The target is the YARHG domain-containing protein from Hyphomicrobium.

Target sequence: MPHPLLPLSLVVATALAVPTTASAGCHLVDCVENVYITPKDIQARSCEDLWILRNSIWNDAGYCFKTPRAIKAFGNHACQYTDQSAVPLNDYQRANARTILAVESAHNCVAN

Starting nanobody, numbered sequentially along its chain: EVQLQASGGGLVQAGGSLRLSCAASGSSVTLNNMAWYRQSPGKERELVAKSRRWLIKYADSVKGRFTISNDAAKNTVDLQMNSLKPEDTAVYYCNAIADFDDDDGGRTIDVWGQGTQVTVSS

Backbone model:
Amino acid sequence: MPHPLLPLSLVVATALAVPTTASAGCHLVDCVENVYITPKDIQARSCEDLWILRNSIWNDAGYCFKTPRAIKAFGNHACQYTDQSAVPLNDYQRANARTILAVESAHNCVAN
Amino acid sequence: EVQLQASGGGLVQAGGSLRLSCAASGSSVTLNNMAWYRQSPGKERELVAKSRRWLIKYADSVKGRFTISNDAAKNTVDLQMNSLKPEDTAVYYCNAIADFDDDDGGRTIDVWGQGTQVTVSS
Repeated sequence: MPHPLLPLSLVVATALAVPTTASAGCHLVDCVENVYITPKDIQARSCEDLWILRNSIWNDAGYCFKTPRAIKAFGNHACQYTDQSAVPLNDYQRANARTILAVESAHNCVAN
Repeated sequence: EVQLQASGGGLVQAGGSLRLSCAASGSSVTLNNMAWYRQSPGKERELVAKSRRWLIKYADSVKGRFTISNDAAKNTVDLQMNSLKPEDTAVYYCNAIADFDDDDGGRTIDVWGQGTQVTVSS
């Protein structure tokens, strides 16, 4: 089969891209910047999974982590803000961080 | 010591595909989080994709075209790049958080691979 330009690869890529924009590929937990989540959405997750999800919000917003646990999990190589109060979370991120923390508390997870 | 090696770059026509691989070498290390960044001439380095345990995030410009995946048999993290555009031309770098599995108090290091050039011709 001599053809790297086969319409199959081009057709598959372009056709599948038509219904999907960057926003269309967004699932609930992948979209904590644009969707309010509820406790029911995440209550089955483990303490570690919840902690990862909550801190991913801070990681994506550019927070420079202070604790060894968070630095181990996320690193600080691309961070912008050393002061947590200065991190520019939008309304979704702020609300979702609170919701996740509440579920962590209900599970008696170790805070950090 | 731990090293990351990125490979799989090259020259490709617009609309084509490439698969980048990032492999870790070194003993007694676990890689947490794997990420791909890219840097075009005259631009700042930008995140392309990152995998944080169960969470995967893509840059908006590559969503639906690029896929980050783990190959446990090869101990690599791959970036499948489809529907490539000239704007994807850049040096691609892989990055990970290396976690040493010895008992030295959980030492971790941000590790970067050498870049691999991707060039997409129109």

Every structure and every gain, loss or tie described here was computed, not measured.

## Mutant 1: G106R

The CDR3 swap G106R was predicted to leave binding essentially unchanged. Neither glycine nor arginine made steady contact with the target, so the added charge found no partner. The binder's Asn33 lost its hydrogen bond to the backbone of target Ala73, with little apparent cost. The starting design remained the running best.

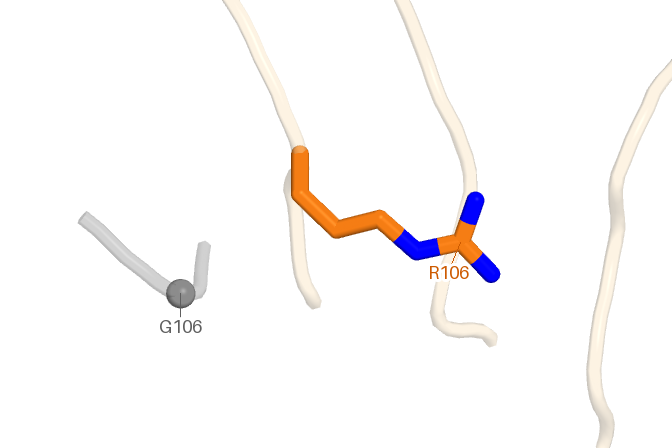
G106R, with the old binder overlaid on the new pose, the old side chain gray and the new one orange; target residues, blue in close-ups, are too distant to appear here. Only one of the repeated predictions is pictured each time, with dashes for its possible hydrogen bonds; some don't hold up in repeat predictions, and the text doesn't count them.

## Mutant 2: I56N

I56N, in CDR2, gave a better predicted binder and became the running best. The isoleucine had only grazed target Asp30, and the asparagine had no lasting contact. Elsewhere, the binder's Asn32 settled against target Ala73, while binder Asn33 lost its backbone hydrogen bond to that residue. These contacts did not clearly explain the gain.

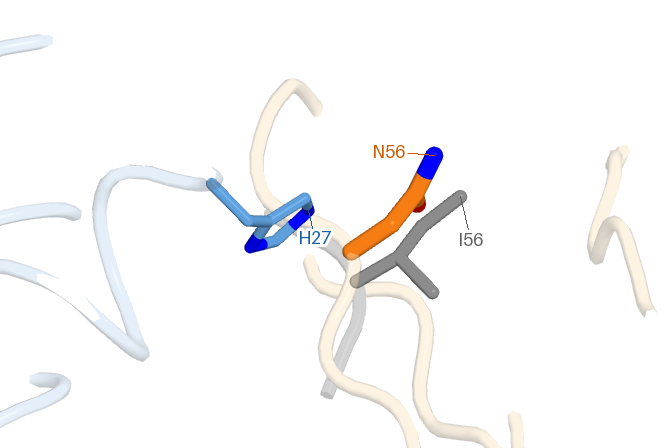
I56N beside target His27.

## Mutant 3: R53Y

The CDR2 swap R53Y was predicted to strengthen binding and was carried forward. Arginine had formed a salt bridge with target Glu48 and rested on target Ile52. Tyrosine gave up the bridge but lay against both Ile52 and Ala73 of the target, hydrogen-bonding to the latter's backbone. The pose shifted, and binder Asn33 regained its bond to Ala73 as binder Asn32 lost contacts. A broad ring probably suited this nonpolar patch better than a flexible, charged chain.

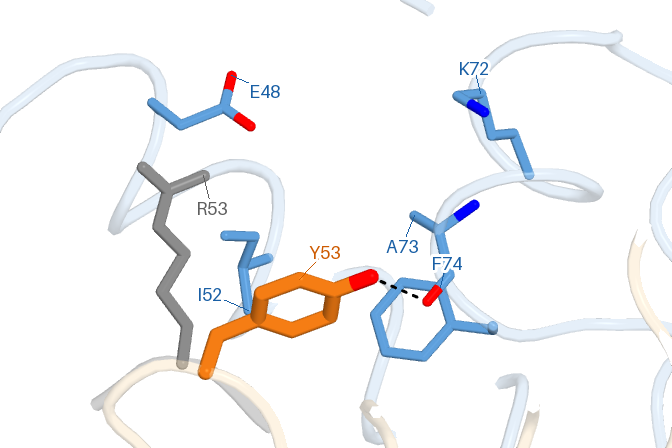
R53Y among target Glu48, Ile52, Lys72, Ala73 and Phe74.

## Mutant 4: R52F and D99Q

Together, R52F in CDR2 and D99Q in CDR3 made a much poorer predicted binder. The binder's Arg52 had hydrogen-bonded to target Asn59 and formed a salt bridge with target Asp60. Phenylalanine offered only nonpolar contact, with target Ile52, Ala73 and Phe74. Glutamine replaced binder Asp99's salt bridge to target Lys72 with packing and a backbone hydrogen bond. The pose moved, and the cost could not be divided between the swaps.

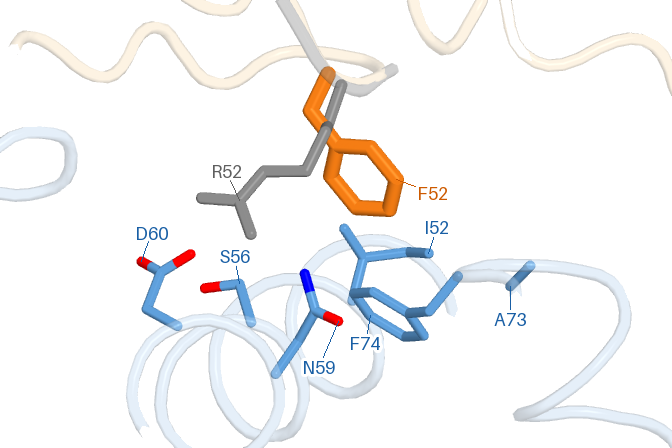
R52F near target Ile52, Ser56, Asn59, Asp60, Ala73 and Phe74.

## Mutant 5: N33D and I97F

Combining N33D in CDR1 with I97F in CDR3 was predicted to impair binding severely. Aspartate, lacking asparagine's amide donor, lost the hydrogen bond to the backbone of target Ala73. Phenylalanine leaned on target His77, as isoleucine had. In the shifted pose, salt bridges broke between binder Lys50 and target Asp60, and between binder Asp99 and target Lys72. Either swap could have caused the disruption.

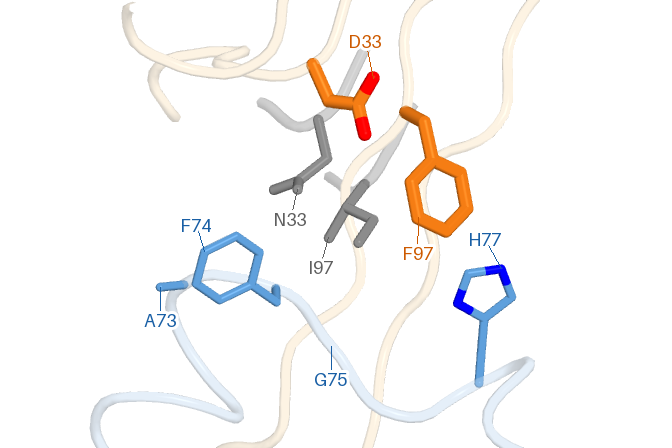
N33D and I97F with target Ala73, Phe74, Gly75 and His77.

## Mutant 6: Y53H

With Y53H, the nanobody was expected to be a weaker binder than the running best. Histidine still touched target Ile52 but lost both the packing and the hydrogen bond at target Ala73, and the pose shifted. The smaller, more polar ring apparently could not span the patch that tyrosine had covered.

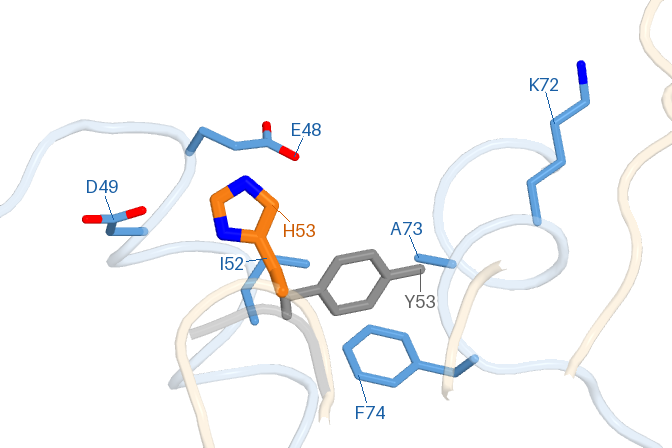
Y53H among target Glu48, Asp49, Ile52, Lys72, Ala73 and Phe74.

## Mutant 7: L55V

L55V, in CDR2, was predicted to weaken binding sharply. Leucine had nestled against target Val29, Ile52 and Leu53, whereas the shorter valine lost Val29 and picked up target Ser56. The binder moved, breaking its Tyr53 hydrogen bond to target Ala73 and its Lys57 salt bridge to target Asp60. Both side chains were hydrophobic, so shape was the likely difference.

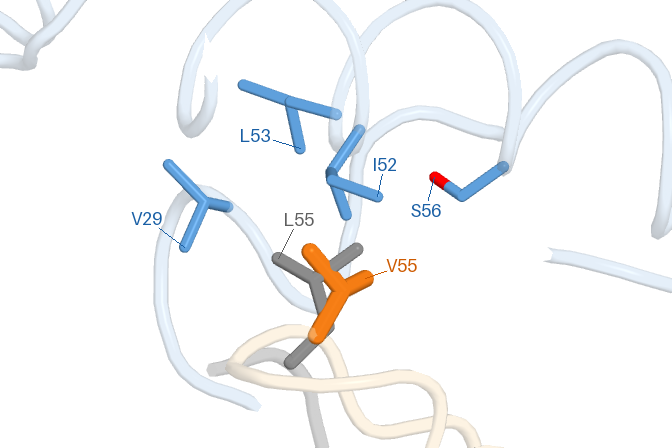
L55V against target Val29, Ile52, Leu53 and Ser56.

## Mutant 8: W54A

The CDR2 swap W54A produced a far poorer predicted binder. Tryptophan had covered target Val29, Arg45, Asp49, Ile52 and Leu53, and hydrogen-bonded to the Asp49 backbone. With only a methyl group in its place, the complex could not be modelled reliably, suggesting that the large indole ring was an anchor.

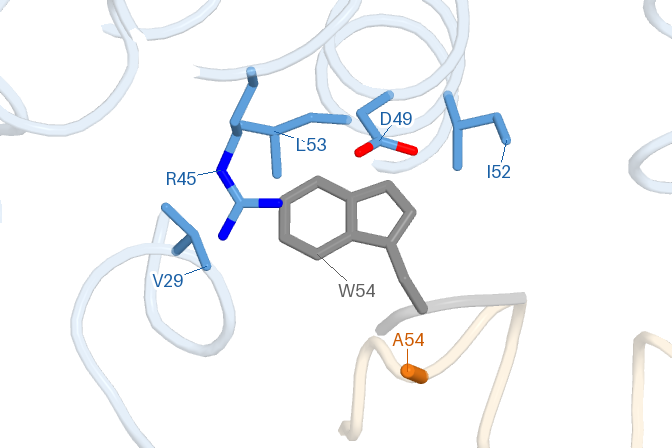
W54A with target Val29, Arg45, Asp49, Ile52 and Leu53.

## Mutant 9: D99G and G106V

The CDR3 pair D99G and G106V was predicted to improve binding, and this mutant became the running best. Glycine surrendered the salt bridge to target Lys72, while valine added contact with target Pro68 and Lys72. As the pose shifted, binder Thr108 reached target Ile71, although binder Tyr53 lost its hydrogen bond to target Ala73. New nonpolar packing may have outweighed the lost polar bonds, but neither swap was tested alone.

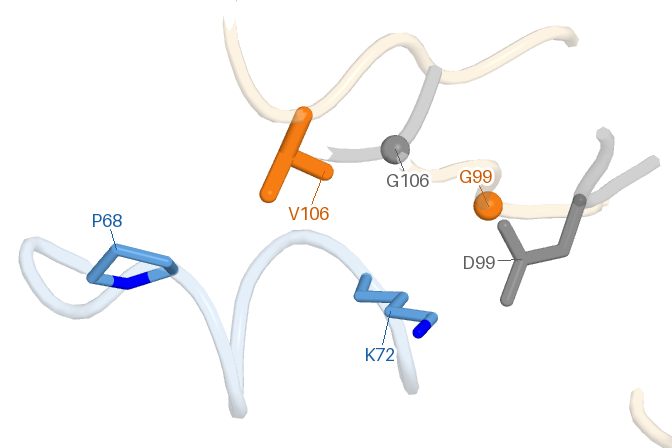
D99G and G106V near target Pro68 and Lys72, with the old binder overlaid on the new pose.

## Mutant 10: L55M and K57I

Making L55M and K57I together in CDR2 was predicted to weaken binding greatly. The binder's Leu55 had sat against target Ile52 and Leu53, and its Lys57 had formed salt bridges with target Glu33 and Asp60. No credible pose emerged for the mutant. Removing a positive charge beside two acids was a plausible cause, though methionine may also have fitted poorly.

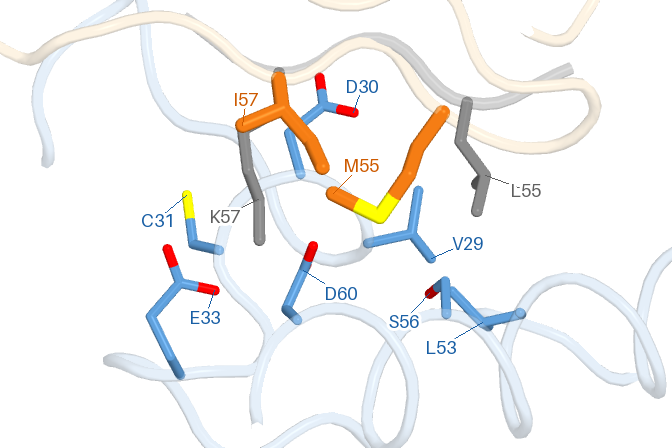
L55M and K57I overlaid on the earlier design's pose, near target Val29, Asp30, Glu33, Leu53 and Asp60.

## Mutant 11: L55W

The L55W mutant was expected to be a much weaker binder. Tryptophan kept leucine's contacts with target Ile52 and Leu53 and added target Val29, Asp30 and Ser56. Touching more residues did not mean fitting better. Taken with valine, this suggested a site matched to leucine's size and shape.

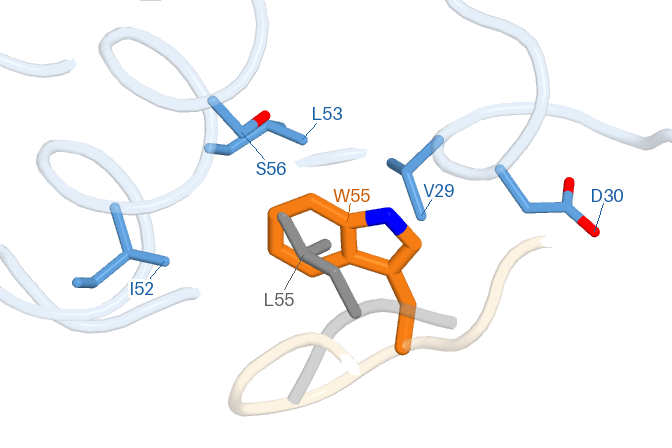
L55W against target Val29, Asp30, Ile52, Leu53 and Ser56.

## Mutant 12: R52H

R52H gave a poorer predicted binder. Histidine touched target Ile52 and Phe74 and hydrogen-bonded to the backbone of target Ala73, while binder Asn33 lost its own bond there. Arginine's links to target Asn59 and Asp60 disappeared, probably because histidine was too short, and too seldom charged, to replace them.

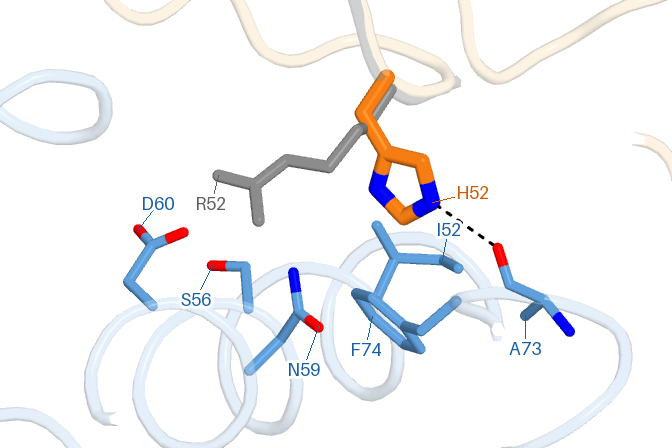
R52H near target Ile52, Ser56, Asn59, Asp60, Ala73 and Phe74.

## Mutant 13: V106L

V106L made no appreciable difference to predicted binding, so valine stayed in the running best. Leucine kept the contacts with target Pro68 and Lys72 and extended to target Ile71. This helical surface seemed to accept either aliphatic side chain without rewarding the extra carbon.

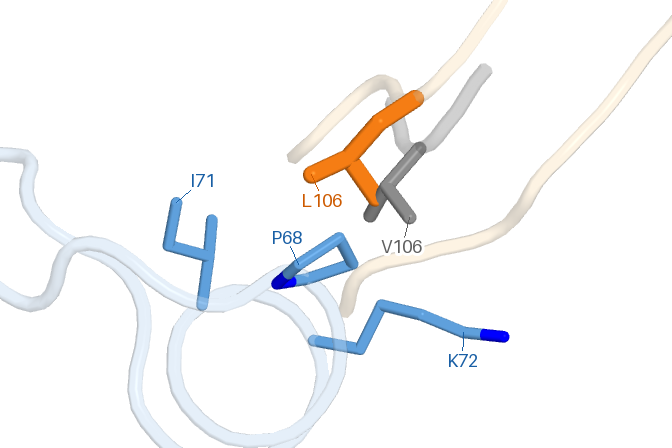
V106L beside target Pro68, Ile71 and Lys72.

## Mutant 14: Y53G

Y53G was predicted to impair binding heavily. Tyrosine had covered target Ile52 and Ala73, whereas glycine scarcely reached Ile52. New CDR3 contacts with target Ile71 and Gly75 did not compensate. Since tyrosine's hydrogen bond was already absent from the running best, the ring's packing was probably what mattered.

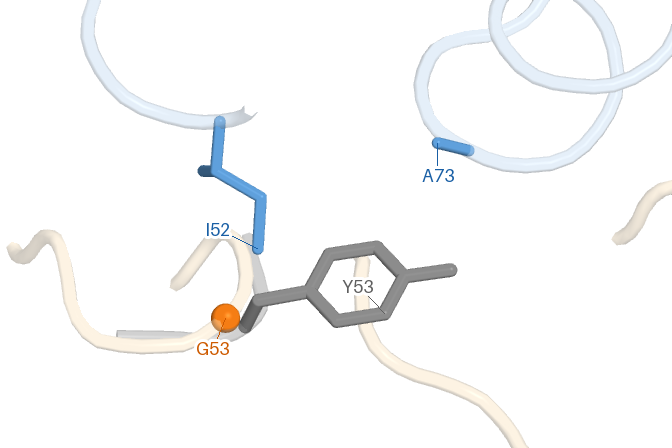
Y53G with target Ile52 and Ala73.

## Mutant 15: R52G and D110P

R52G, paired with D110P in CDR3, yielded a much poorer predicted binder. Glycine removed the side chain that had engaged target Ser56, Asn59, Asp60 and Phe74. Proline, which constrains the backbone, replaced an aspartate that had rested on target His77. The mutant could not be placed with confidence, and neither swap could be singled out.

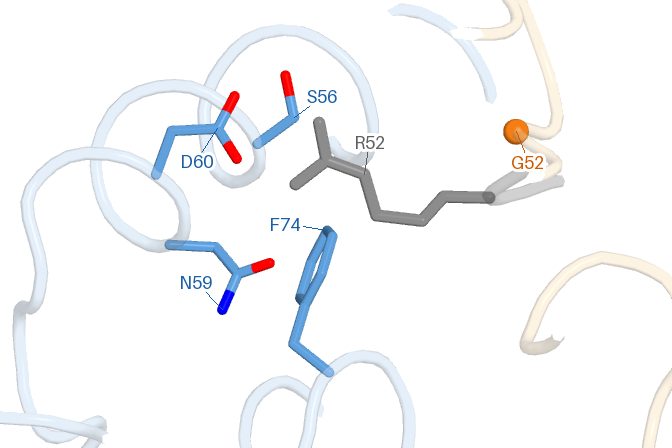
R52G overlaid on the earlier design's pose, near target Ser56, Asn59, Asp60 and Phe74.

## Mutant 16: A98V

The CDR3 mutant A98V was expected to bind about as well as the running best and was not kept. Alanine had only brushed target Lys72, and valine made no stable contact, so the added bulk apparently had little to act on. Binder Val106 gained contact with target Ile71 without evident benefit.

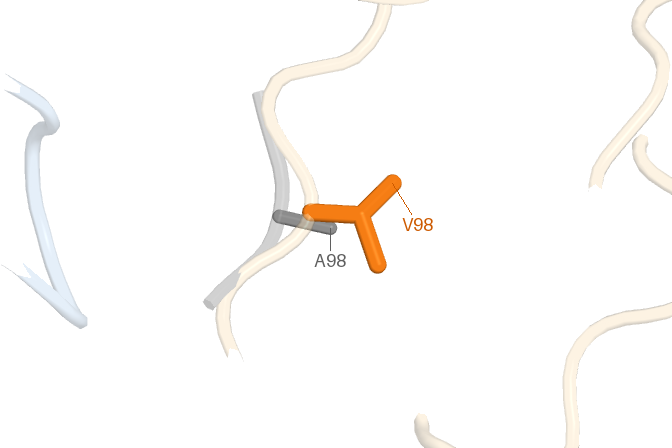
A98V, with no target residue close enough to draw.

## Mutant 17: R52D

R52D was predicted to weaken binding drastically, leaving no trustworthy pose. It put a short, negative side chain where arginine had paired with target Asp60 and hydrogen-bonded to target Asn59. Charge repulsion probably compounded the lost bonds, which would explain why aspartate fared worse than histidine.

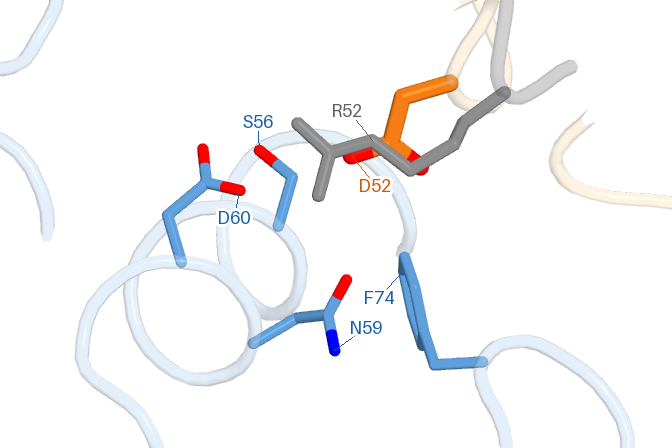
R52D overlaid on the earlier design's pose, near target Ser56, Asn59, Asp60 and Phe74.

## Mutant 18: Y53R

Y53R, restoring the original residue, made a far poorer predicted binder than the running best. Arginine recovered its salt bridge to target Glu48 and still touched target Ile52, but lost target Ala73. As with histidine and glycine, failing to cover both nonpolar residues was the likely cost.

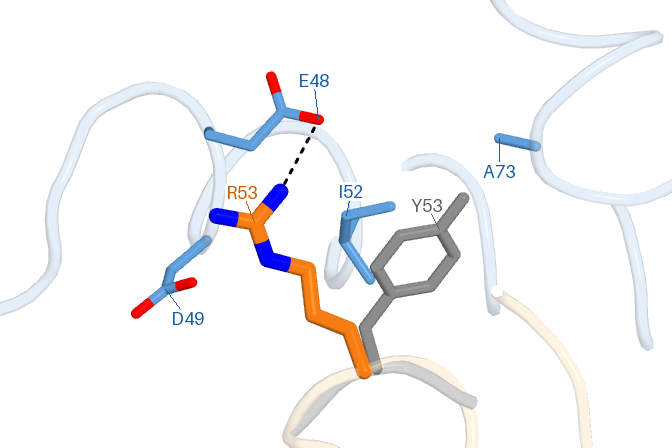
Y53R among target Glu48, Asp49, Ile52 and Ala73.

## The overall best and what the target favors

The best design was mutant 9, carrying R53Y, I56N, D99G and G106V. It was a far better predicted binder than the starting nanobody, with a confidently modelled interface.

Final sequence: EVQLQASGGGLVQAGGSLRLSCAASGSSVTLNNMAWYRQSPGKERELVAKSRYWLNKYADSVKGRFTISNDAAKNTVDLQMNSLKPEDTAVYYCNAIAGFDDDDGVRTIDVWGQGTQVTVSS

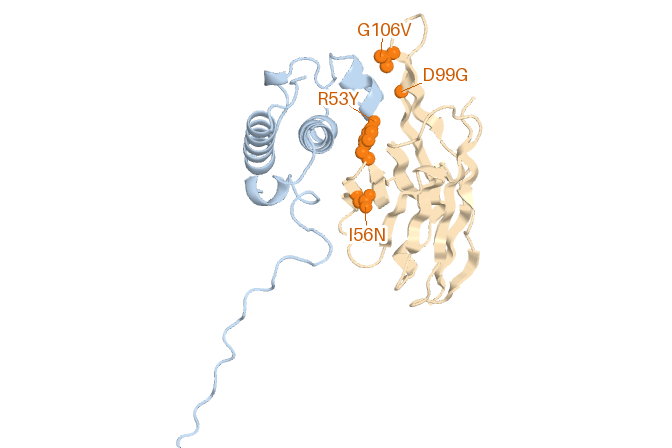
The whole final complex, with the target pale blue, the binder pale orange and side chains that differ from the start as orange spheres.

The predictions favored an interface carried by CDR2. Its hydrophobic center called for tyrosine at binder position 53, across target Ile52 and Ala73; tryptophan at 54, over target Val29, Arg45, Asp49 and Leu53; and leucine at 55, against target Ile52 and Leu53. Beside these, binder position 52 needed a long, positive side chain, with arginine reaching target Asn59 and Asp60. The binder's Lys50 also paired with target Asp60, and its Lys57 with target Glu33 and Asp60, although neither lysine was tested alone.

The edges appeared more forgiving. Asparagine was favored over isoleucine at binder position 56, for unclear reasons. With glycine at binder position 99, valine or leucine at 106 served equally against target Pro68 and Lys72, and binder Asp101 supplied a salt bridge to that lysine.

The predictions argued against shrinking the binder's rings at 53 and 54, making its Leu55 smaller or bulkier, and removing or reversing the positive charge facing target Asp60. An extra contact or salt bridge was no reason to give up a side chain that already fitted.